Substitutions in a minibinder against TsaB

The starting design was a 63-residue minibinder modelled against a largely helical surface of TsaB from Chlamydiia, the type 1 dimerization subunit of the tRNA (adenosine(37)-N6)-threonylcarbamoyltransferase complex. All structures and binding effects described here were computed, not measured.

Target sequence: MRSLIIDTSTERGCAAFFEDQKKRFACELPHGLNNSKYLLPEIHRALKSLNWGLQDVDFIAVGVGPGSYTGIRVGVMVAKSMAFALKKPLVSFCSLEGFLPSQDGPFAAIIDARIGGAYLLKGVALKGCGTFEGKAQIVELNQLEHLLKDVKYLVTPQALLIKKKLNELYPEREWIWEEKDPNLFYLNNLATSRYVKGEFGDGRHVELLYLRKTQAELEKEKQKT

Starting binder sequence: MFDFDLDGLSPRDERYVRFLQKLAQKIATHPEELSPAQQAKINRLVNGPVTQELVEEFMRLNY

Predicted starting complex, target first:
């Protein structure tokens, strides 16, 4: 079974081709919010290196956010166009589902959402797998104390700014930070399971996780605080 | 850079893939070259269903 995994939603973008749970080609996307510029060139290079046609892929999996507005749109558009034209299944995943801690225990995948917010997905890690609690959410940084009270690990594609902000807000809290690439093997296993269970679309439509509130909604939230 | 091996696709479907990939690359590299009206139409393609009619509308507008 051959799969293409795509996610350009975060500062650590990824694209990879798998065959029978083997990583056959991992595309080299530079770190940063502009990594989506390299997605199509790297997919082209990968197919040439593998000597595959694009139709040789059995399904496509795409990260749908949260994260960079432009990065989400490019990754999803590439995946949708391939799935649409090739008549292949399109599996979606939350982009935060790729960020697991190296050790077992309670964790949160977290991304700086700017404007005093963060994108957050909580879970518990066990033997390299994650059990996630609910859906990804956007929260104000000053409301994180209760949400993260039982969390041991904070996992993120980019720690620099969000770690500084949380250390300033919660100087008495000691989270273990892990800054890392998305776990491609875990994402491929997750996507393959969803594909086998029939949890996929026809490539014509996929639900994106923008999570950013409208300007009016942000104004209302600030008035309540 | 977008010359994928598209064996087994009809000429129409091949044109659709090549066009949509070119549009995605433009959004990734030069979003400032897109007017607000063009951005609104692209949002329809990203956020809503991809249809033959919608793709042909984009091609006619020569994005």
């Amino acid at each position: 079974m051959r799969s293409l995994i795509i996610d350009t939603s975060t500062e650590r973008g990824c694209a990879a081709f798998f065959e029978d749970q083997k990583k056959r080609f991992a595309c080299e996307l530079p770190h940063g919010l502009n990594n989506s510029k390299y997605l199509l060139p790297e997919i082209h290079r990968a197919l040439k290196s593998l000597n595959w046609g694009l139709q040789d892929v059995d399904f496509i999996a795409v990260g749908v956010g949260p994260g960079s507005y432009t990065g989400i749109r490019v990754g999803v558009m590439v995946a949708k166009s391939m799935a649409f034209a090739l008549k292949k299944p399109l599996v979606s995943f939350c982009s935060l589902e790729g960020f697991l801690p190296s050790q077992d225990g309670p964790f949160a995948a977290i991304i700086d959402a700017r404007i005093g917010g963060a994108y957050l997905l909580k879970g518990v890690a066990l033997k390299g797998c994650g059990t996630f609690e609910g859906k990804a959410q956007i929260v104000e940084l000053n409301q994180l104390e209760h949400l993260l009270k039982d969390v041991k690990y904070l996992v993120t594609p980019q720690a620099l700014l969000i770690k500084k902000k949380l250390n300033e807000l919660y100087p008495e809290r000691e989270w273990i930070w892990e800054e890392k690439d998305p776990n491609l093997f875990y994402l491929n296993n997750l996507a393959t399971s969803r594909y086998v269970k029939g949890e996929f679309g026809d490539g014509r439509h996929v639900e994106l996780l923008y999570l950013r509130k409208t300007q009016a909604e942000l104004e209302k939230e600030k008035q309540k605080t | 850079m977008f010359d994928f091996d598209l064996d087994g696709l009809s000429p129409r479907d091949e044109r659709y893939v090549r066009f949509l990939q070119k549009l995605a690359q433009k959004i990734a590299t030069h979003p400032e070259e897109l007017s607000p009206a063009q951005q609104a139409k692209i949002n329809r393609l990203v956020n809503g269903p991809v249809t033959q009619e919608l793709v042909e509308e984009f091609m006619r507008l020569n994005y």

The binder's N-terminal loop laid F2, F4, L6 and L9 across a mostly hydrophobic patch that included target L40, L47, L54 and L86. Its first helix ran along target K37, V74, M77, S81 and A85. Its second helix and the following loop formed hydrogen bonds to target Y69, R73, K80, R204, H205 and Y210. Each round was made from and compared with the current lead, initially this design.

Round 1. D to N at position 7 and L to F at position 45 in the binder were expected to leave affinity essentially intact. In the N-terminal loop, N7 made a backbone hydrogen bond to target Q55, which D7 had only grazed. In helix 2, F45 kept the leucine's interactions with target M77 and K80 and added packing against K80 and S81. Backbone hydrogen bonds to target R204 and H205 were lost, possibly offsetting these gains. The starting design remained the lead.

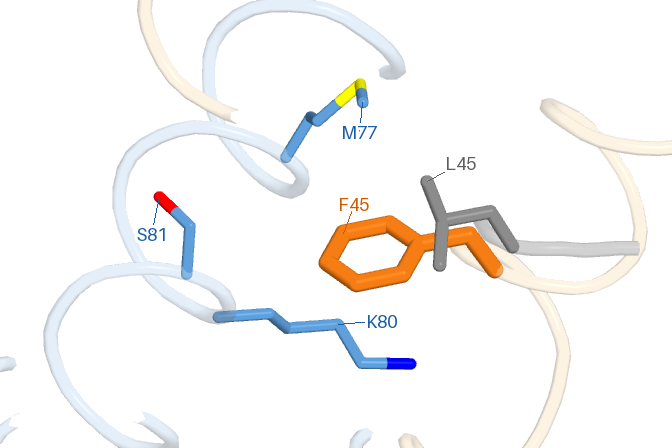
L to F at binder position 45, with the old side chain in gray, the new one in orange and target M77, K80 and S81 in blue. These views use one predicted model apiece and draw its polar contacts as dashes; the discussion ignores those that don't recur across predictions.

Round 2. Relative to the current lead, V to I at position 17 and Q to S at position 25 made a poorer predicted binder. Both lay in helix 1. I17 met target A85 as valine had, but S25 lost the glutamine's hydrogen bond to the backbone of target K37, probably for lack of reach. Nearby, binder A24 and A28 lost contact with target M77 and V74, respectively. Neither substitution was kept.

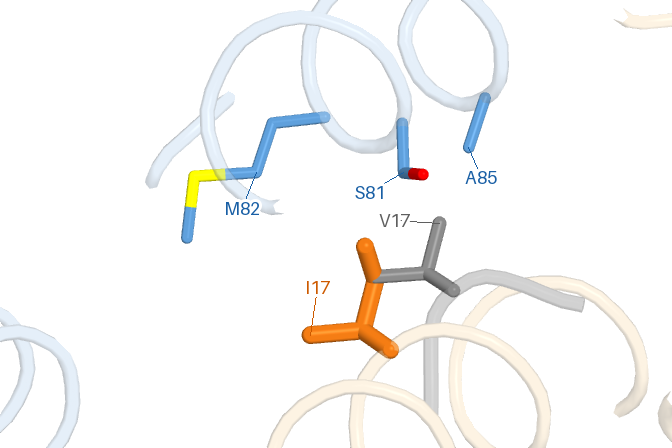
V to I at binder position 17, with target S81, M82 and A85.

Round 3. For L to E at position 9 with I to L at position 42, the computed effect on binding was strongly unfavorable. L42 in helix 2 sat more closely against target R73, but E9 gave up target L86, and neighboring loop residues lost packing with target G53 and L54. A charge beside this hydrophobic patch may have unsettled the loop, although the substitutions were not tested separately. Both were dropped.

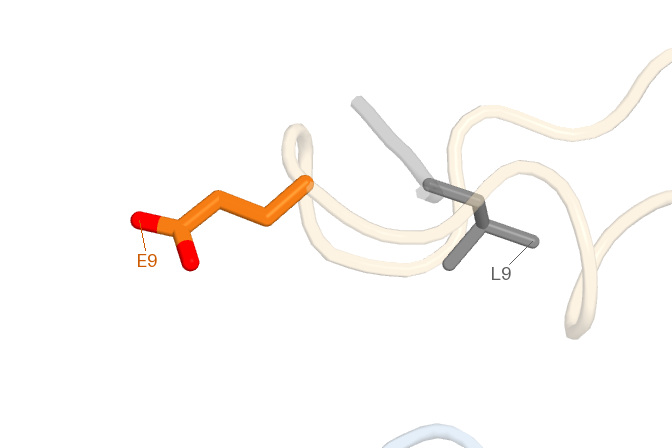
L to E at binder position 9, with the old binder laid onto the new pose and no target residue near enough to draw.

Round 4. I to L at position 27 and L to F at position 45, when placed in the current lead, shifted predicted binding favorably. L27 in helix 1 kept target V74 and exchanged M77 for R73, while the F45 ring again covered target M77, K80 and S81. Since F45 had brought no net gain in round 1, the benefit may have come from L27 or from the fit of the two side chains together. This variant became the lead.

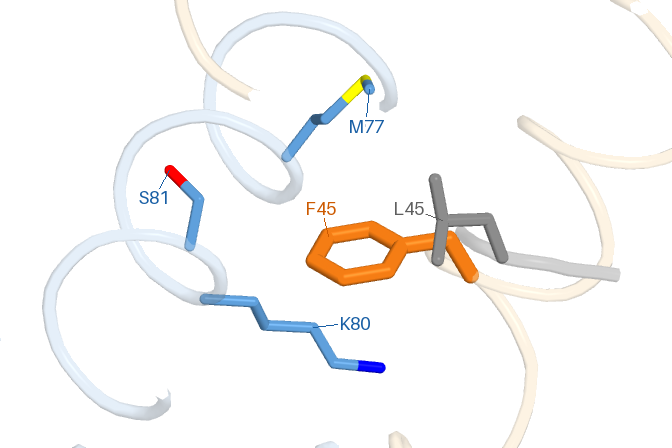
L to F at binder position 45, with target M77, K80 and S81.

Round 5. With F to D at position 45, predicted affinity was severely compromised. The backbone hydrogen bond to target K80 survived, but the ring's packing against target M77, K80 and S81 disappeared, as did the hydrogen bond from binder Q39 to target R73. Despite the nearby lysine, this site appeared to need hydrophobic bulk more than a negative charge. F45 was retained.

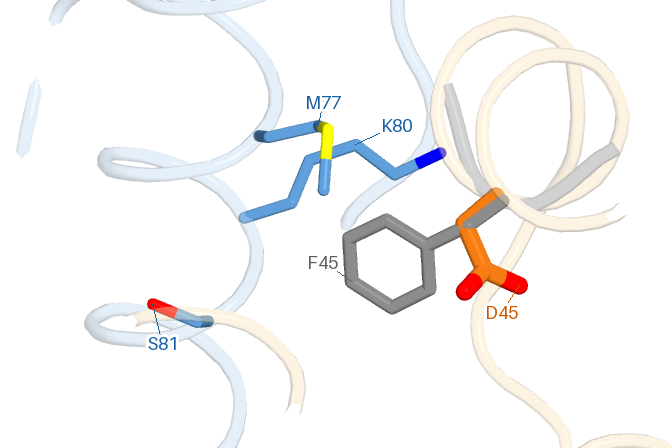
F to D at binder position 45, with target M77, K80 and S81.

Round 6. The variant with V to L at position 17 seemed, as modelled, to bind more strongly than the current lead. Valine had reached only target A85, whereas leucine also reached S81 and M82. The longer side chain, branching farther from the backbone, probably filled the space between the helices better. L17 was carried forward.

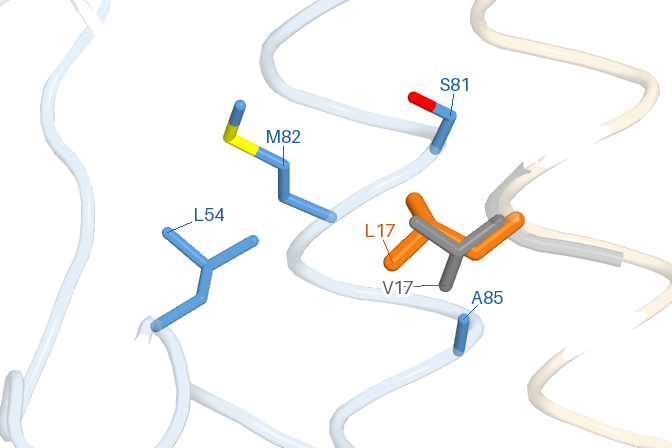
V to L at binder position 17, with target L54, S81, M82 and A85.

Round 7. A to E at position 28 and N to Y at position 43 were expected to lower affinity sharply. E28 traded the alanine's packing against target K37 and V74 for contacts that included hydrogen bonds to target N34, N35 and S36. Y43 in helix 2 lost the asparagine's hydrogen bond to target R73 and found no stable partner, and the N-terminal loop also lost packing. The new polar contacts apparently did not compensate, and the pair was rejected.

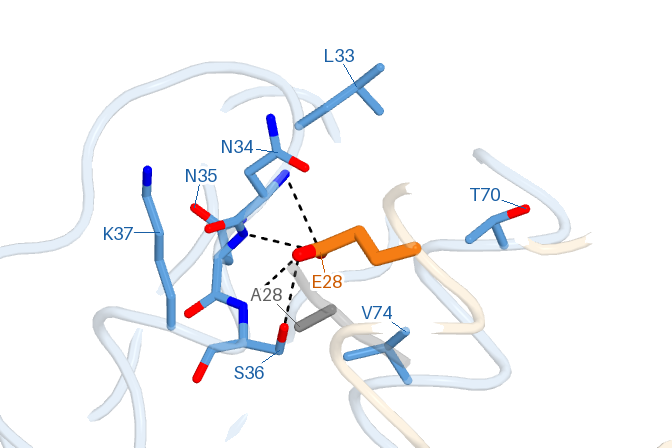
A to E at binder position 28, with target residues including N34, N35, S36, K37, T70 and V74.

Round 8. Relative to the current lead, L to S at position 17 gave a weaker predicted binder. Serine only brushed target A85 and no longer reached S81 or M82. Together with round 6, this suggested that the position rewarded a hydrophobic side chain long enough to span the gap. Leucine stayed.

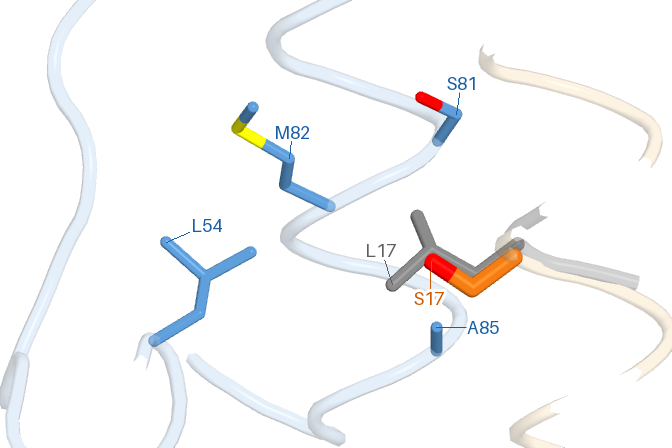
L to S at binder position 17, with target L54, S81, M82 and A85.

Round 9. For Y to N at position 16, the computed effect on binding was negligible. The tyrosine in helix 1 had rested against target F84, which asparagine scarcely reached. That aromatic contact appeared dispensable, or was balanced by new contacts from binder F2 and L6 to target H44 and L54. The lead was unchanged.

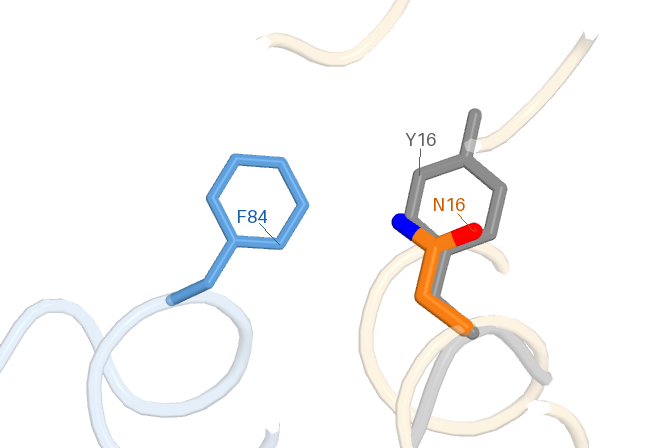
Y to N at binder position 16, with target F84.

Round 10. D to T at position 13 and V to E at position 50, introduced into the current lead, shifted predicted binding unfavorably. In helix 1, T13 replaced a salt bridge to target K87 with contact at target A85. In the loop after helix 2, E50 kept target K80 and F84 and added packing against R204. Binder Q21 also lost its hydrogen bonds to target V78 and S81. The missing salt bridge or the new charge beside target F84 could have been responsible, and neither substitution was kept.

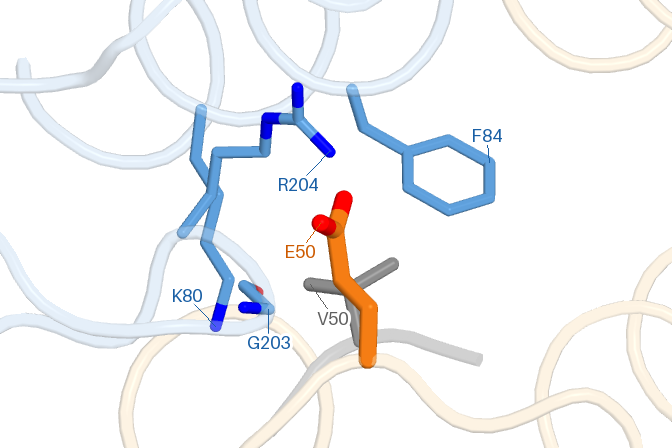
V to E at binder position 50, with target K80, F84, G203 and R204.

Round 11. With L to S at position 9 and Q to V at position 52, predicted affinity was essentially unaltered. S9 lost target L86, while V52 in helix 3 settled against target F84, which glutamine had only skimmed. Unless V52 compensated, the L86 contact mattered little, suggesting that its loss alone did not explain round 3. The pair was not adopted.

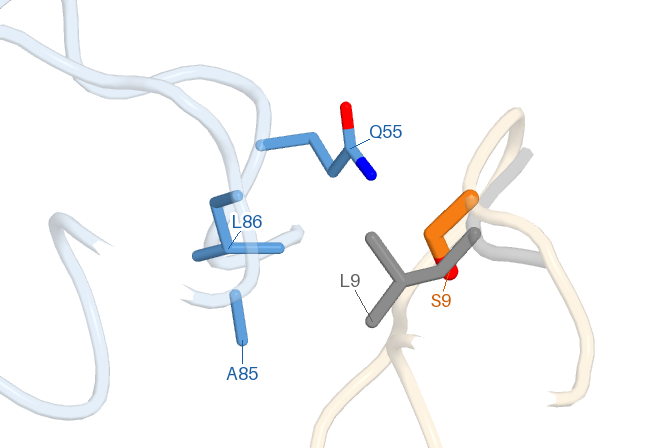
L to S at binder position 9, with target Q55, A85 and L86.

Round 12. The variant with D to L at position 3 was predicted to bind about as strongly as the current lead. Both residues hydrogen-bonded to target H44 through the loop backbone, which probably explained why the side chain made little difference. D3 remained.

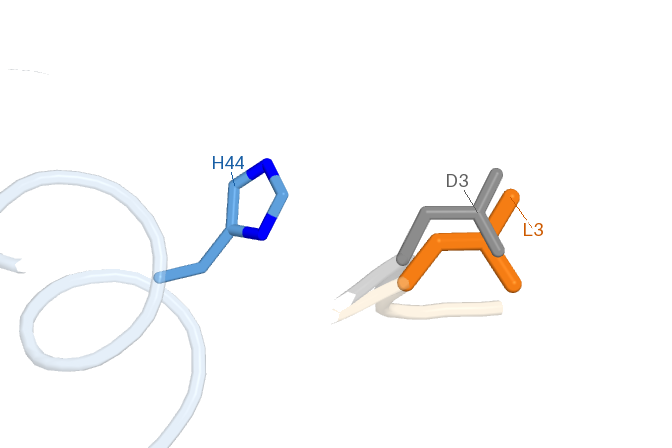
D to L at binder position 3, with target H44.

Round 13. Q to F at position 21 and L to V at position 23, both in helix 1, were expected to raise affinity. Q21 had touched target L40 and hydrogen-bonded to target S81 and the V78 backbone. F21 gave up those bonds and filled a pocket lined by target L40, L54, V78, S81 and M82. V23 simply kept the contact with target M77. An aromatic ring in this mostly nonpolar pocket was a plausible explanation, although no variant isolated it. Both substitutions entered the lead.

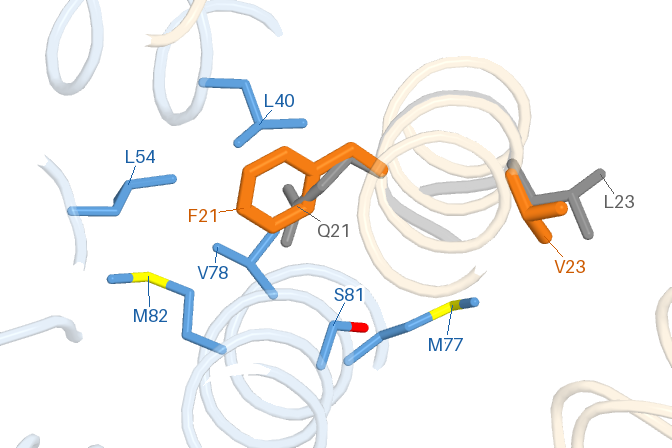
Q to F at binder position 21 and L to V at position 23, with target L40, L54, M77, V78, S81 and M82.

Round 14. Relative to the current lead, A to S at position 28 made an equivalent predicted binder. Serine lay against target K37 and V74 just as alanine had, so the site appeared to accommodate a small hydroxyl group without benefiting from it. Alanine was retained.

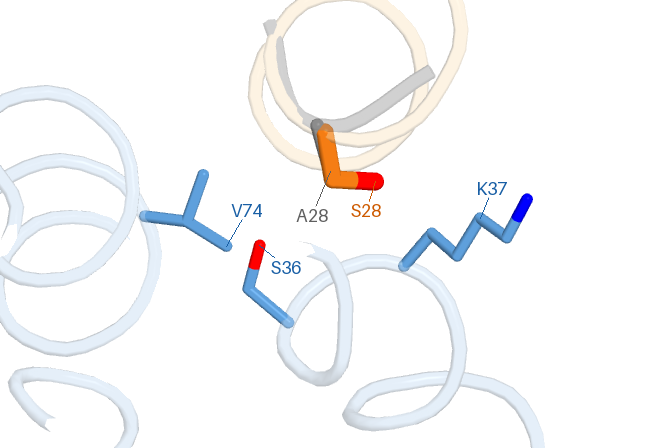
A to S at binder position 28, with target S36, K37 and V74.

Round 15. For F to Y at position 21 with N to W at position 43, the modelled effect on binding was unfavorable. Y21 kept target L40, S81 and M82 but lost L54 and V78, perhaps because its hydroxyl suited the pocket poorly. W43 lost the hydrogen bond to target R73 and made only glancing contact with target Y69, E217 and K220. Either change could have accounted for the decline, and both were discarded.

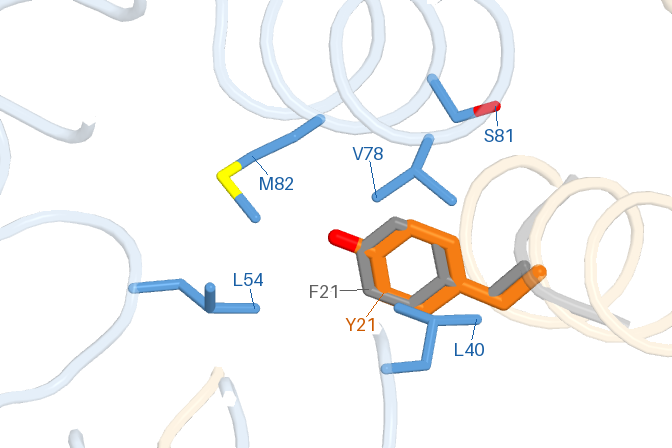
F to Y at binder position 21, with target L40, L54, V78, S81 and M82.

Round 16. F to S at position 4, when placed in the current lead, left predicted binding about where it was. Serine retained none of the ring's contacts with target I43, H44, L47 and L54. However, binder F2 took up target I43 and L47, and binder M1 met target H44, suggesting that the loop rearranged to cover the patch. The lead kept F4.

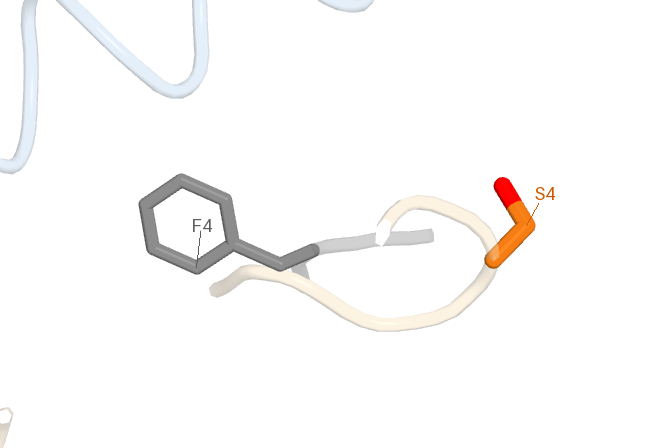
F to S at binder position 4, with the old binder laid onto the new pose and no target residue near enough to draw.

Round 17. With L to V at position 27 and V to E at position 50, predicted affinity was compromised. The shorter V27 held target V74 but lost R73. E50 formed a salt bridge with target K80 and lay against target F84 and R204, but lacked the valine's backbone hydrogen bond to R204. Binder V46 also lost target L208. The salt bridge apparently could not offset these losses, and the lead stood.

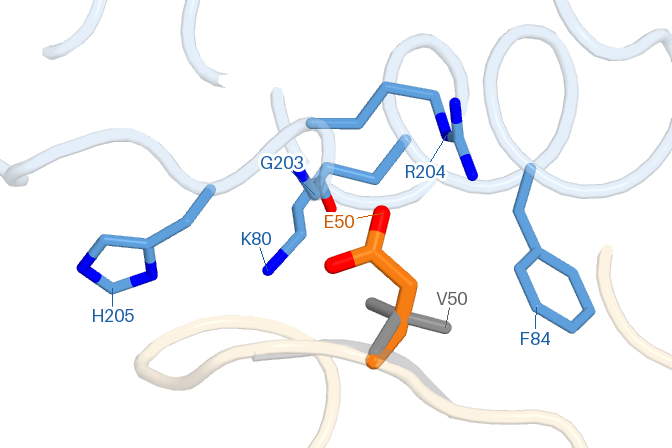
V to E at binder position 50, with target K80, F84, G203, R204 and H205.

The best design overall was the lead from round 13, which ranked far above the start in predicted binding. It differed from the start by carrying L17, F21, V23, L27 and F45.

Final binder sequence: MFDFDLDGLSPRDERYLRFLFKVAQKLATHPEELSPAQQAKINRFVNGPVTQELVEEFMRLNY

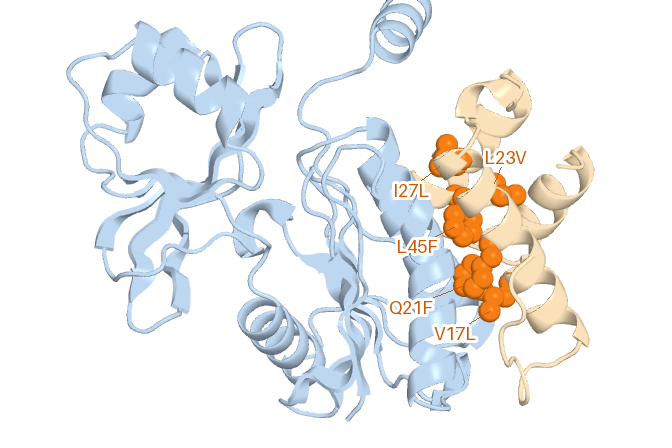
The whole final complex, with the target in pale blue, the binder in pale orange and the side chains that differ from the start as orange spheres.

Overall, the predictions favored hydrophobic coverage of the target helix from R73 to A85. The clearest evidence was for leucine at binder position 17, facing target S81 and A85, and a large nonpolar residue at position 45, over target M77, K80 and S81. Paired substitutions also supported phenylalanine at position 21, in the pocket around target L40, L54 and M82, and leucine at position 27, against target R73 and V74. Around this core, the favored binders kept a small residue at position 28, valine at 50, and polar links from D13, Q25 and N43 to target K87, K37 and R73, respectively. Binder positions 3, 4 and 16 tolerated the changes tried.

The predictions argued directly against serine at binder position 17 and aspartate at 45. Less certainly, because these appeared only in pairs, they argued against glutamate at 9, 28 or 50, tyrosine at 21, valine at 27 and bulky aromatics at 43.